Designing an antibody Fv against a DUF2274 domain protein

The target, a DUF2274 domain-containing protein from Alphaproteobacteria: MSKLRITLPAEEKPVNLRVQLSAALYRDIELYAEILSVDHPGRSVEPQSLIAPMLENFITNDRSFREAKKRRLNGASP

The starting antibody Fv: VH: QVQLQESGAELVRPGASVKLSCKASGYTFTYFRMNWVKQRPGQGLEWIGNIHPGNDDTNYNQKFKDKATLTVDKSSNTAYIQLSSPTSEDSAVYYCTRGRFIFLYWGQGTTLTVSA VL: DIQLTQSPALMSASPGEKVTMTCSASSSVEYMYWYQQKPRSSPKPWIYLTSKLVSGVPARFSGSGSGTSYSLTISSMEAEDAATYYCQQHSGDVATFGGGTKLELK

Predicted starting complex, target first:
């Protein structure tokens, strides 16, 4: 084997978005971060850092979306 | 470890403006609001206000709006409270504490004495 | 601003006694927070979100309430519980503290 077998995955740059959240929603995100910080002493959780994981969690756990995505990938018919 | 280190005790004359400091370490200073709390000898806690170091957004208790000015220096991770025209009523321990809802971390307090 | 009134201002209890202190708000609040302070020391967070104990707080402590009426209870007084307890609320961008309840060992 004369070549390295490891290739780096195609890297996609993060997408930066500016979004407007209701004040009430942002307060809930702030409180969520503080509860995490209380439950894990010595850790400082920034509210903004929770937004992406919350979206990922919602999408990952949406069964209807997962099924629709699966059909799209498997139902390739040229 | 999160630590809030306040400046040493101060003795000032009435009317001589004073600025107390709170140096933060162990976390990202610009991510969390810093609050100031006043406690006179033998008295309860009074919330003065807070500042968000990331954008300098401030909120004040109306009682202190003309007395206290909250600022930060992001390069030194230090929060400040400046007291204008101090009187004997301003003699107290001043705490800094981090949090928006839950004041989880507190400084050791700075004793200010205003002598007439 | 929402005013918090703590009652009683001063109380004492013998070891083993049940202790209850109250915090009344001038208008409805969603959550109450509690702090313990001993002489010459900074306040320590004690109870958050009305009823949850901060890590390290003994299980004999509990918090309860809703609306304008909140309480902190010690199921069985211990000598180390002698301290001043403050309630605190956050409404919008403003926080307020109650006047405190000083709990002494009888």
């Amino acid at each position: 084997m004369s070549k390295l077998r490891i290739t780096l995955p195609a890297e996609e740059k993060p997408v930066n978005l500016r979004v407007q959240l209701s004040a009430a929603l942002y307060r809930d995100i702030e409180l969520y971060a503080e509860i995490l910080s209380v439950d894990h002493p010595g850790r400082s959780v920034e509210p903004q850092s929770l937004i992406a994981p919350m979206l990922e969690n919602f999408i990952t756990n949406d069964r209807s979306f997962r099924e629709a995505k699966k059909r799209r990938l498997n139902g390739a018919s040229p | 470890q999160v630590q809030l280190q306040e400046s040493g005790a101060e003795l000032v004359r009435p009317g001589a403006s004073v600025k107390l400091s709170c140096k933060a370490s162990g976390y990202t200073f610009t991510y969390f609001r810093m609050n100031w709390v006043k406690q006179r000898p033998g008295q309860g806690l009074e919330w003065i206000g807070n500042i968000h170091p990331g954008n300098d957004d401030t909120n004040y208790n109306q009682k202190f709006k003309d007395k206290a000015t909250l600022t930060v220096d992001k390069s030194s991770n230090t929060a400040y409270i400046q007291l204008s025209s101090p009187t004997s009523e301003d003699s107290a321990v001043y705490y800094c504490t981090r949090g928006r809802f839950i004041f989880l971390y507190w400084g050791q307090g700075t004793t200010l004495t205003v002598s007439a | 601003d929402i005013q918090l009134t703590q009652s009683p201002a001063l109380m004492s209890a013998s070891p083993g006694e049940k202790v209850t202190m109250t915090c009344s708000a001038s208008s409805s609040v969603e959550y109450m927070y509690w702090y313990q302070q001993k002489p010459r020391s900074s306040p320590k967070p004690w109870i958050y979100l009305t009823s949850k104990l901060v890590s390290g707080v003994p299980a004999r402590f509990s918090g309860s309430g809703s609306g304008t009426s909140y309480s902190l209870t010690i199921s069985s007084m211990e000598a180390e519980d002698a301290a001043t307890y403050y309630c605190q609320q956050h409404s919008g961008d403003v926080a307020t503290f109650g006047g405190g309840t000083k709990l002494e060992l009888k």

The site is a helical stretch from Arg27 to Asp39, a following loop that carries Pro41, Gly42, Ser44, Val45 and Glu46, and the start of another helix. CDR-H3 and CDR-L2 lie against the first helix, while CDR-H1 meets the loop. Antibody residues carry H: or L: for the heavy or light chain and are numbered sequentially along each; unprefixed residues belong to the target. Every structure and binding effect described here is a computed prediction, not a measurement.

1. In CDR-H1, H:Tyr31 rests against Glu46. Suppose someone swaps in H:p.Tyr31Lys. Would that be an upgrade for predicted binding? Yes, a large one, and this becomes the working design. The lysine also rests on Glu46. No salt bridge appears, but a positive charge plausibly suits this acidic neighbour better than a neutral ring does.

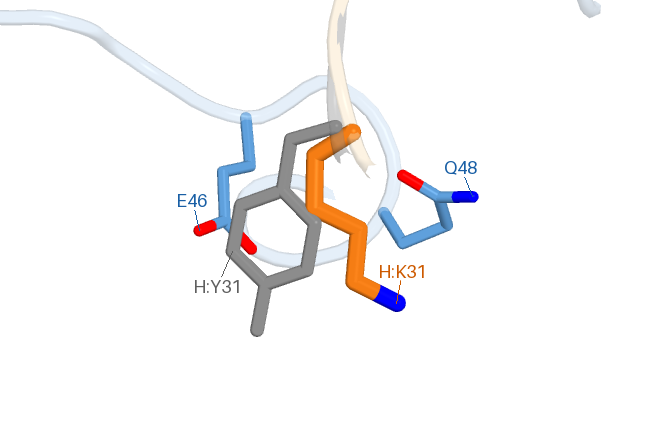
H:p.Tyr31Lys beside target Glu46 and Gln48, with the old side chain gray, the new one orange and target residues blue. These views use one predicted model apiece and draw its polar contacts as dashes; the text goes by what most predictions agree on, which may be fewer bonds.

2. Next door, H:Phe32 lies across Ser44, Val45 and Glu46, while H:Asp57 in CDR-H2 has no lasting target contact. Is a design with H:p.Phe32Gln and H:p.Asp57Glu worth pursuing for binding? No, it is predicted to bind far worse. The complex cannot be modelled with confidence. Losing the ring is the likelier cause, though this pair cannot separate the two swaps.

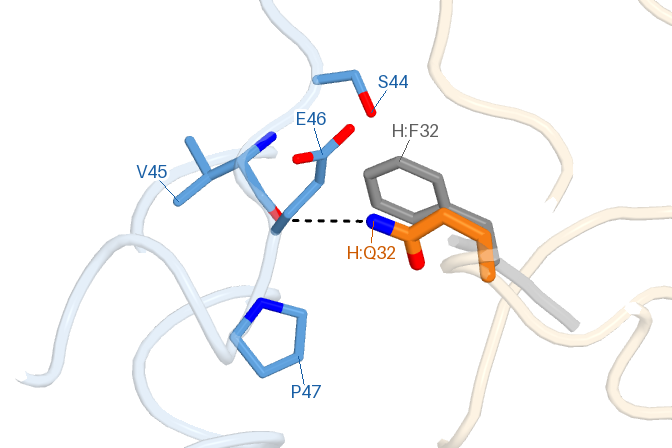
H:p.Phe32Gln with target Ser44, Val45, Glu46 and Pro47.

3. H:p.Phe32Asn alone replaces that same loop-covering ring. Is predicted binding enhanced? No, it is greatly diminished, and again no reliable arrangement emerges. With the position isolated, it seems the loop needs a broad nonpolar face that a small polar amide cannot supply.

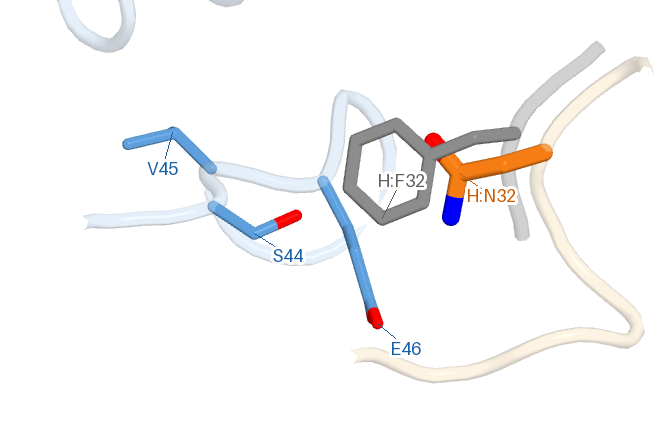
H:p.Phe32Asn with target Ser44, Val45 and Glu46.

4. In CDR-H3, H:Ile102 touches Glu34 and Val38 and hydrogen-bonds to Glu34 through its backbone; H:Leu104 sits on Ser37 and Val38. Would H:p.Ile102Leu with H:p.Leu104Gln be an upgrade? No, a predicted downgrade. H:Leu102 keeps the backbone bond and Val38 but stops packing against Glu34. H:Gln104 touches Val38 and bonds to the Ser37 backbone, and L:Glu30 gains a salt bridge with Arg27. The new polar links apparently do not repay the looser fit, and either swap could be responsible.

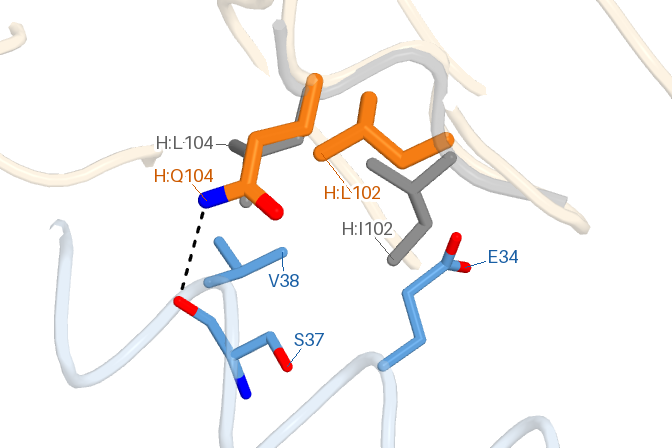
H:p.Ile102Leu and H:p.Leu104Gln with target Glu34, Ser37 and Val38.

5. Consider H:p.Ile102Asn by itself, at the residue that leans on Glu34 and Val38. Is it worth pursuing? No, computed binding is far worse, with no dependable placement on the target. Asparagine has the same backbone to offer Glu34, so the loss probably comes from putting a polar side chain against a greasy patch of helix.

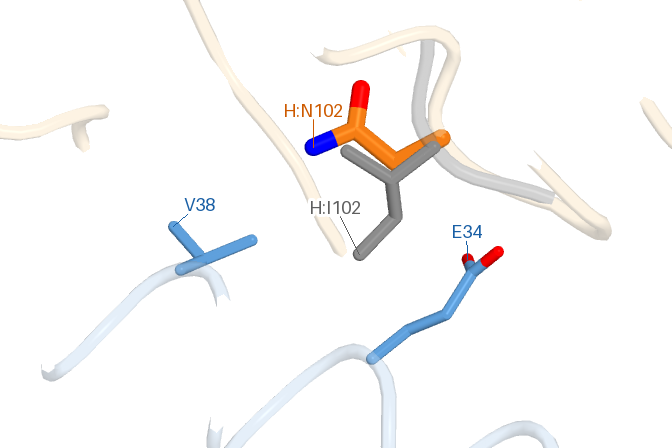
H:p.Ile102Asn with target Glu34 and Val38.

6. H:Arg33 makes no persistent target contact, and L:Leu49 in CDR-L2 touches Leu31 and Ile35. Do H:p.Arg33Ile and L:p.Leu49Ile enhance predicted binding? Yes, and both join the working design. H:Ile33 stays clear of the target and L:Ile49 touches only Ile35, but H:Ile102 now reaches Ile35 and L:Tyr31 meets Leu31. The neighbours may be settling more snugly onto the helix, though neither swap can take sole credit.

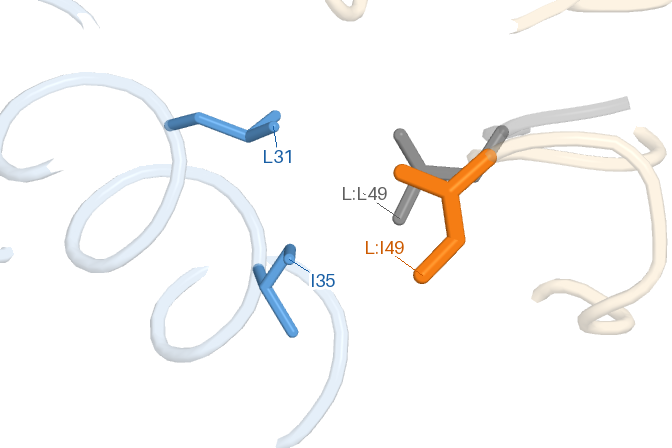
L:p.Leu49Ile with target Leu31 and Ile35.

7. H:Tyr105 hydrogen-bonds to the backbone of Gly42, and L:Ile49 lies on Ile35. Suppose H:p.Tyr105Trp and L:p.Ile49Met go in together. Is that an upgrade? No, the prediction is a downgrade. The tryptophan trades the hydrogen bond for contact with Ser37, and the methionine spans Leu31 and Ile35. Meanwhile H:Phe101 leaves Glu30, H:Ile102 leaves Ile35 and L:Tyr31 leaves Leu31, suggesting that the longer or bulkier side chains crowd their neighbours off the helix.

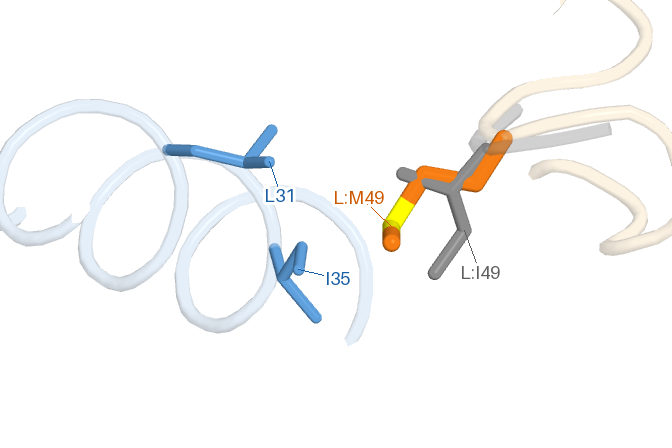
L:p.Ile49Met with target Leu31 and Ile35.

8. H:Lys31 rests on Glu46, while H:Ile102 covers Glu34, Ile35 and Val38. Is the H:p.Lys31Met and H:p.Ile102Asp design worth pursuing? No, it is expected to bind far worse, and its position on the target is uncertain. Aspartate would put a negative charge against nonpolar residues and near Glu34, while methionine removes the positive charge by Glu46. Both may contribute.

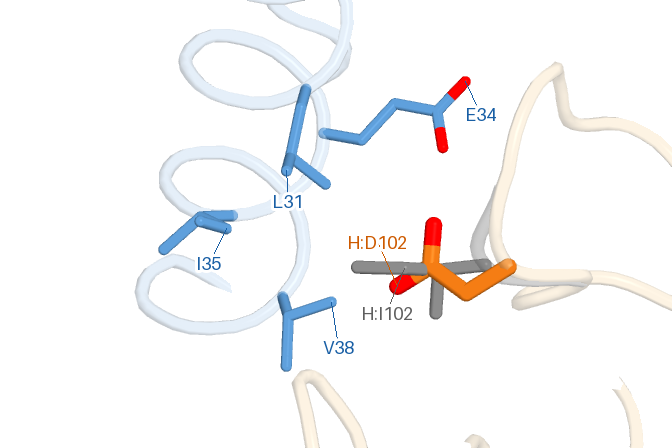
H:p.Ile102Asp, overlaid on the working design's pose, with target Leu31, Glu34, Ile35 and Val38.

9. H:p.Lys31Tyr restores the original residue at the Glu46 contact, and H:p.Tyr105Ile replaces the partner of the Gly42 backbone. Is modelled binding enhanced? No, diminished. H:Tyr31 touches both Glu46 and Gln48, while H:Ile105 has no stable hold on the target. The result agrees with the earlier preference for lysine, although the missing hydrogen bond may also count.

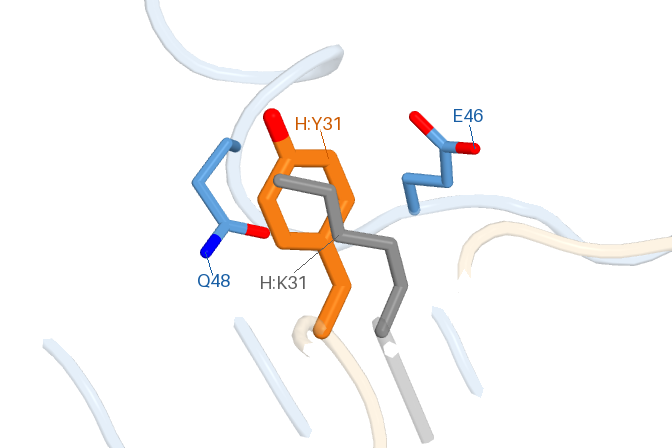
H:p.Lys31Tyr with target Glu46 and Gln48.

10. H:Tyr27 in CDR-H1 only grazes Ser44. Would H:p.Tyr27Leu be an upgrade? No, it is a computed downgrade. Leucine grazes Ser44 too, but the hydrogen bonds from H:Arg98 to Ser44 and from H:Tyr105 to Gly42 both disappear. The tyrosine probably braces the residues that grip the target loop, so a side chain can matter with little contact of its own.

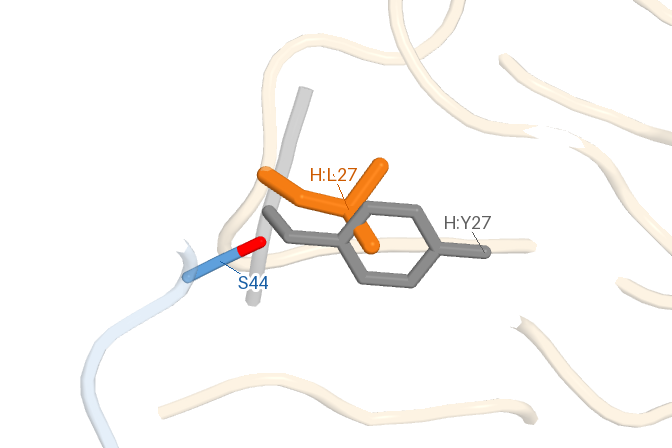
H:p.Tyr27Leu with target Ser44.

11. H:Thr28 hydrogen-bonds to Glu46. Is H:p.Thr28Lys worth pursuing? Not for binding, which is predicted to stay about the same, so the threonine remains. Lysine forms a salt bridge with Glu46, but exchanging one polar link for another may gain little, particularly with H:Lys31 already close by.

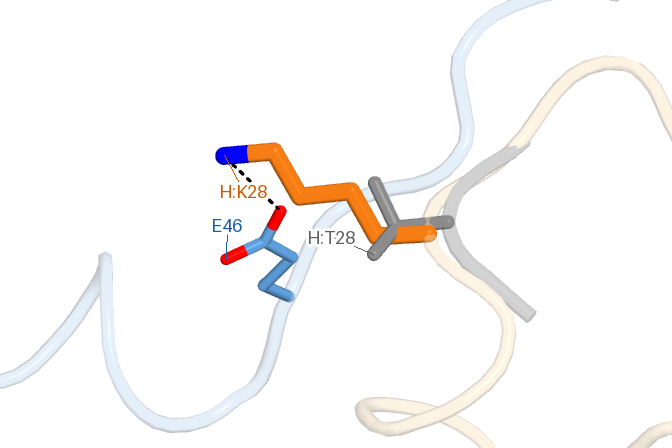
H:p.Thr28Lys with target Glu46.

12. In CDR-L3, L:Asp93 forms a salt bridge with Arg27. Does L:p.Asp93Glu enhance predicted binding? No, it is essentially unaltered, and the aspartate stays. Glutamate makes the same bridge, presumably because the flexible arginine accommodates either length of acid.

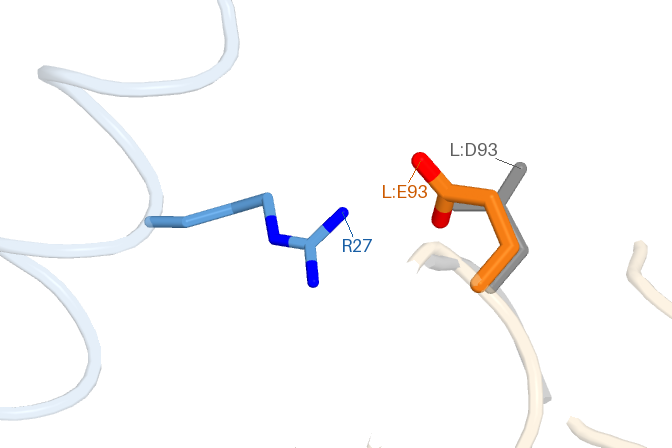
L:p.Asp93Glu with target Arg27.

13. H:Ile102 nestles among Glu34, Ile35 and Val38, and L:Gly92 just brushes Arg27. Suppose someone swaps in H:p.Ile102Tyr and L:p.Gly92Glu. An upgrade? No, a large predicted downgrade. Tyrosine keeps the backbone bond to Glu34 but packs only against Val38, the glutamate finds no steady partner, and L:Val54 loses Val38. The ring may be too large for this spot, though replacing the glycine could also strain CDR-L3.

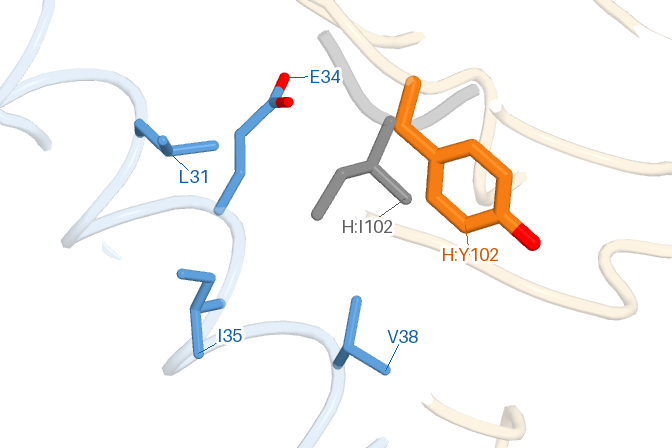
H:p.Ile102Tyr with target Leu31, Glu34, Ile35 and Val38.

14. H:Lys31 lies against Glu46, and H:Leu104 against Ser37 and Val38. Is H:p.Lys31Thr with H:p.Leu104Met worth pursuing? No, it binds worse in the prediction. Threonine still touches Glu46, but methionine keeps only Val38. H:Ile102 also loses Ile35, H:Tyr105 its bond to Gly42, and L:Val54 its contact with Val38. The lost charge and the slacker packing are both plausible causes.

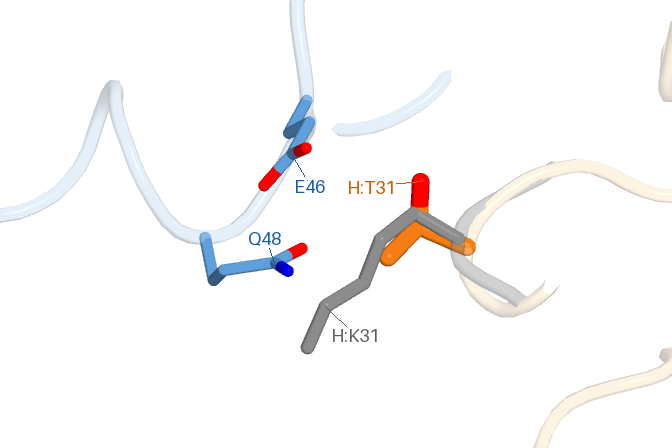
H:p.Lys31Thr with target Glu46 and Gln48.

15. H:Gly99 in CDR-H3 hardly reaches Glu34, and L:Ser55 in CDR-L2 hardly reaches Pro41. Is computed binding enhanced by H:p.Gly99Asn and L:p.Ser55Asn? Yes, and the working design takes both. H:Asn99 now sits against Glu34 and L:Asn55 against Pro41, while H:Arg100 adds contact with Arg27 and H:Ile102 with Leu31. Slightly larger side chains seem to fill gaps here, though the share due to each is unknown.

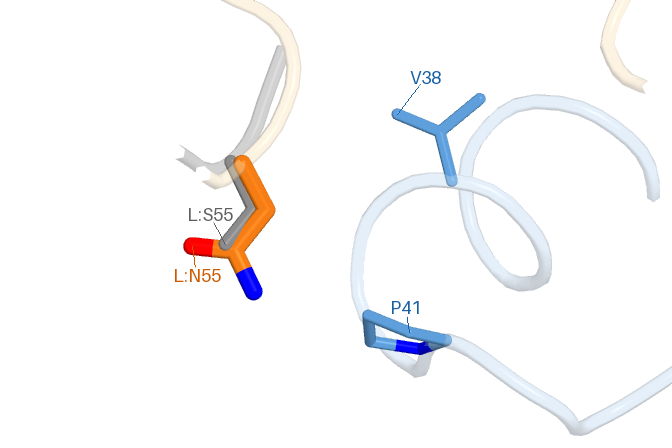
L:p.Ser55Asn with target Val38 and Pro41.

16. H:p.Thr28Gly removes the side chain that hydrogen-bonds to Glu46. Would that be an upgrade? No, more of a wash in predicted binding, and the working design keeps its threonine. Glycine scarcely touches Glu46. Since neither lysine nor glycine makes much difference here, the bond appears to contribute little.

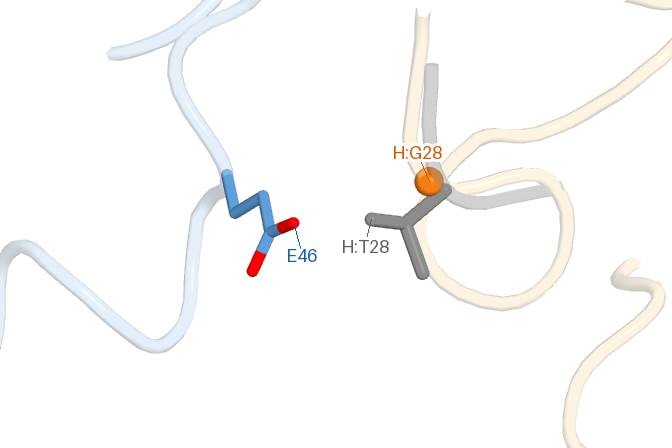
H:p.Thr28Gly with target Glu46.

The best design overall is design 15, carrying H:p.Tyr31Lys, H:p.Arg33Ile, H:p.Gly99Asn, L:p.Leu49Ile and L:p.Ser55Asn. It is predicted to bind far better than the start, with moderate confidence in the modelled interface.

Its sequence: VH: QVQLQESGAELVRPGASVKLSCKASGYTFTKFIMNWVKQRPGQGLEWIGNIHPGNDDTNYNQKFKDKATLTVDKSSNTAYIQLSSPTSEDSAVYYCTRNRFIFLYWGQGTTLTVSA VL: DIQLTQSPALMSASPGEKVTMTCSASSSVEYMYWYQQKPRSSPKPWIYITSKLVNGVPARFSGSGSGTSYSLTISSMEAEDAATYYCQQHSGDVATFGGGTKLELK

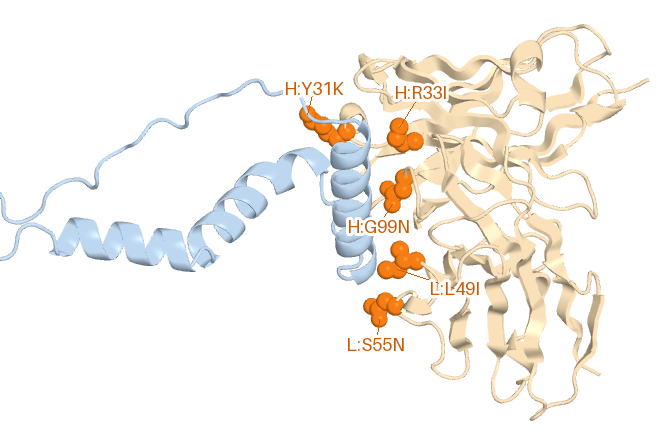
The whole final complex, with the target pale blue, the antibody pale orange and side chains that differ from the start as orange spheres.

On the helix, the predictions favor close nonpolar packing over Leu31, Ile35 and Val38, centred on a compact, branched isoleucine at H:102 and flanked by H:Phe101, H:Leu104 and L:Ile49. The backbone of H:100 to H:102 bonds to Glu34. Around this core, H:Arg100 pairs with Glu30, L:Tyr48 bonds to Asp39, and either acid at L:93 pairs with Arg27.

On the loop, they favor phenylalanine at H:32, lysine at H:31 near Glu46, and tyrosine at H:27, apparently supporting the bond from H:Arg98 to Ser44. Asparagines at H:99 and L:55 help as a pair, while H:28 is tolerant.

The predictions argue most clearly against small polar side chains at H:32 or H:102. Designs that alter H:Leu104 or H:Tyr105, or put leucine, aspartate or tyrosine at H:102, also fare worse, though always alongside another swap. On this target, an added hydrogen bond or salt bridge seems less valuable than keeping the packing snug.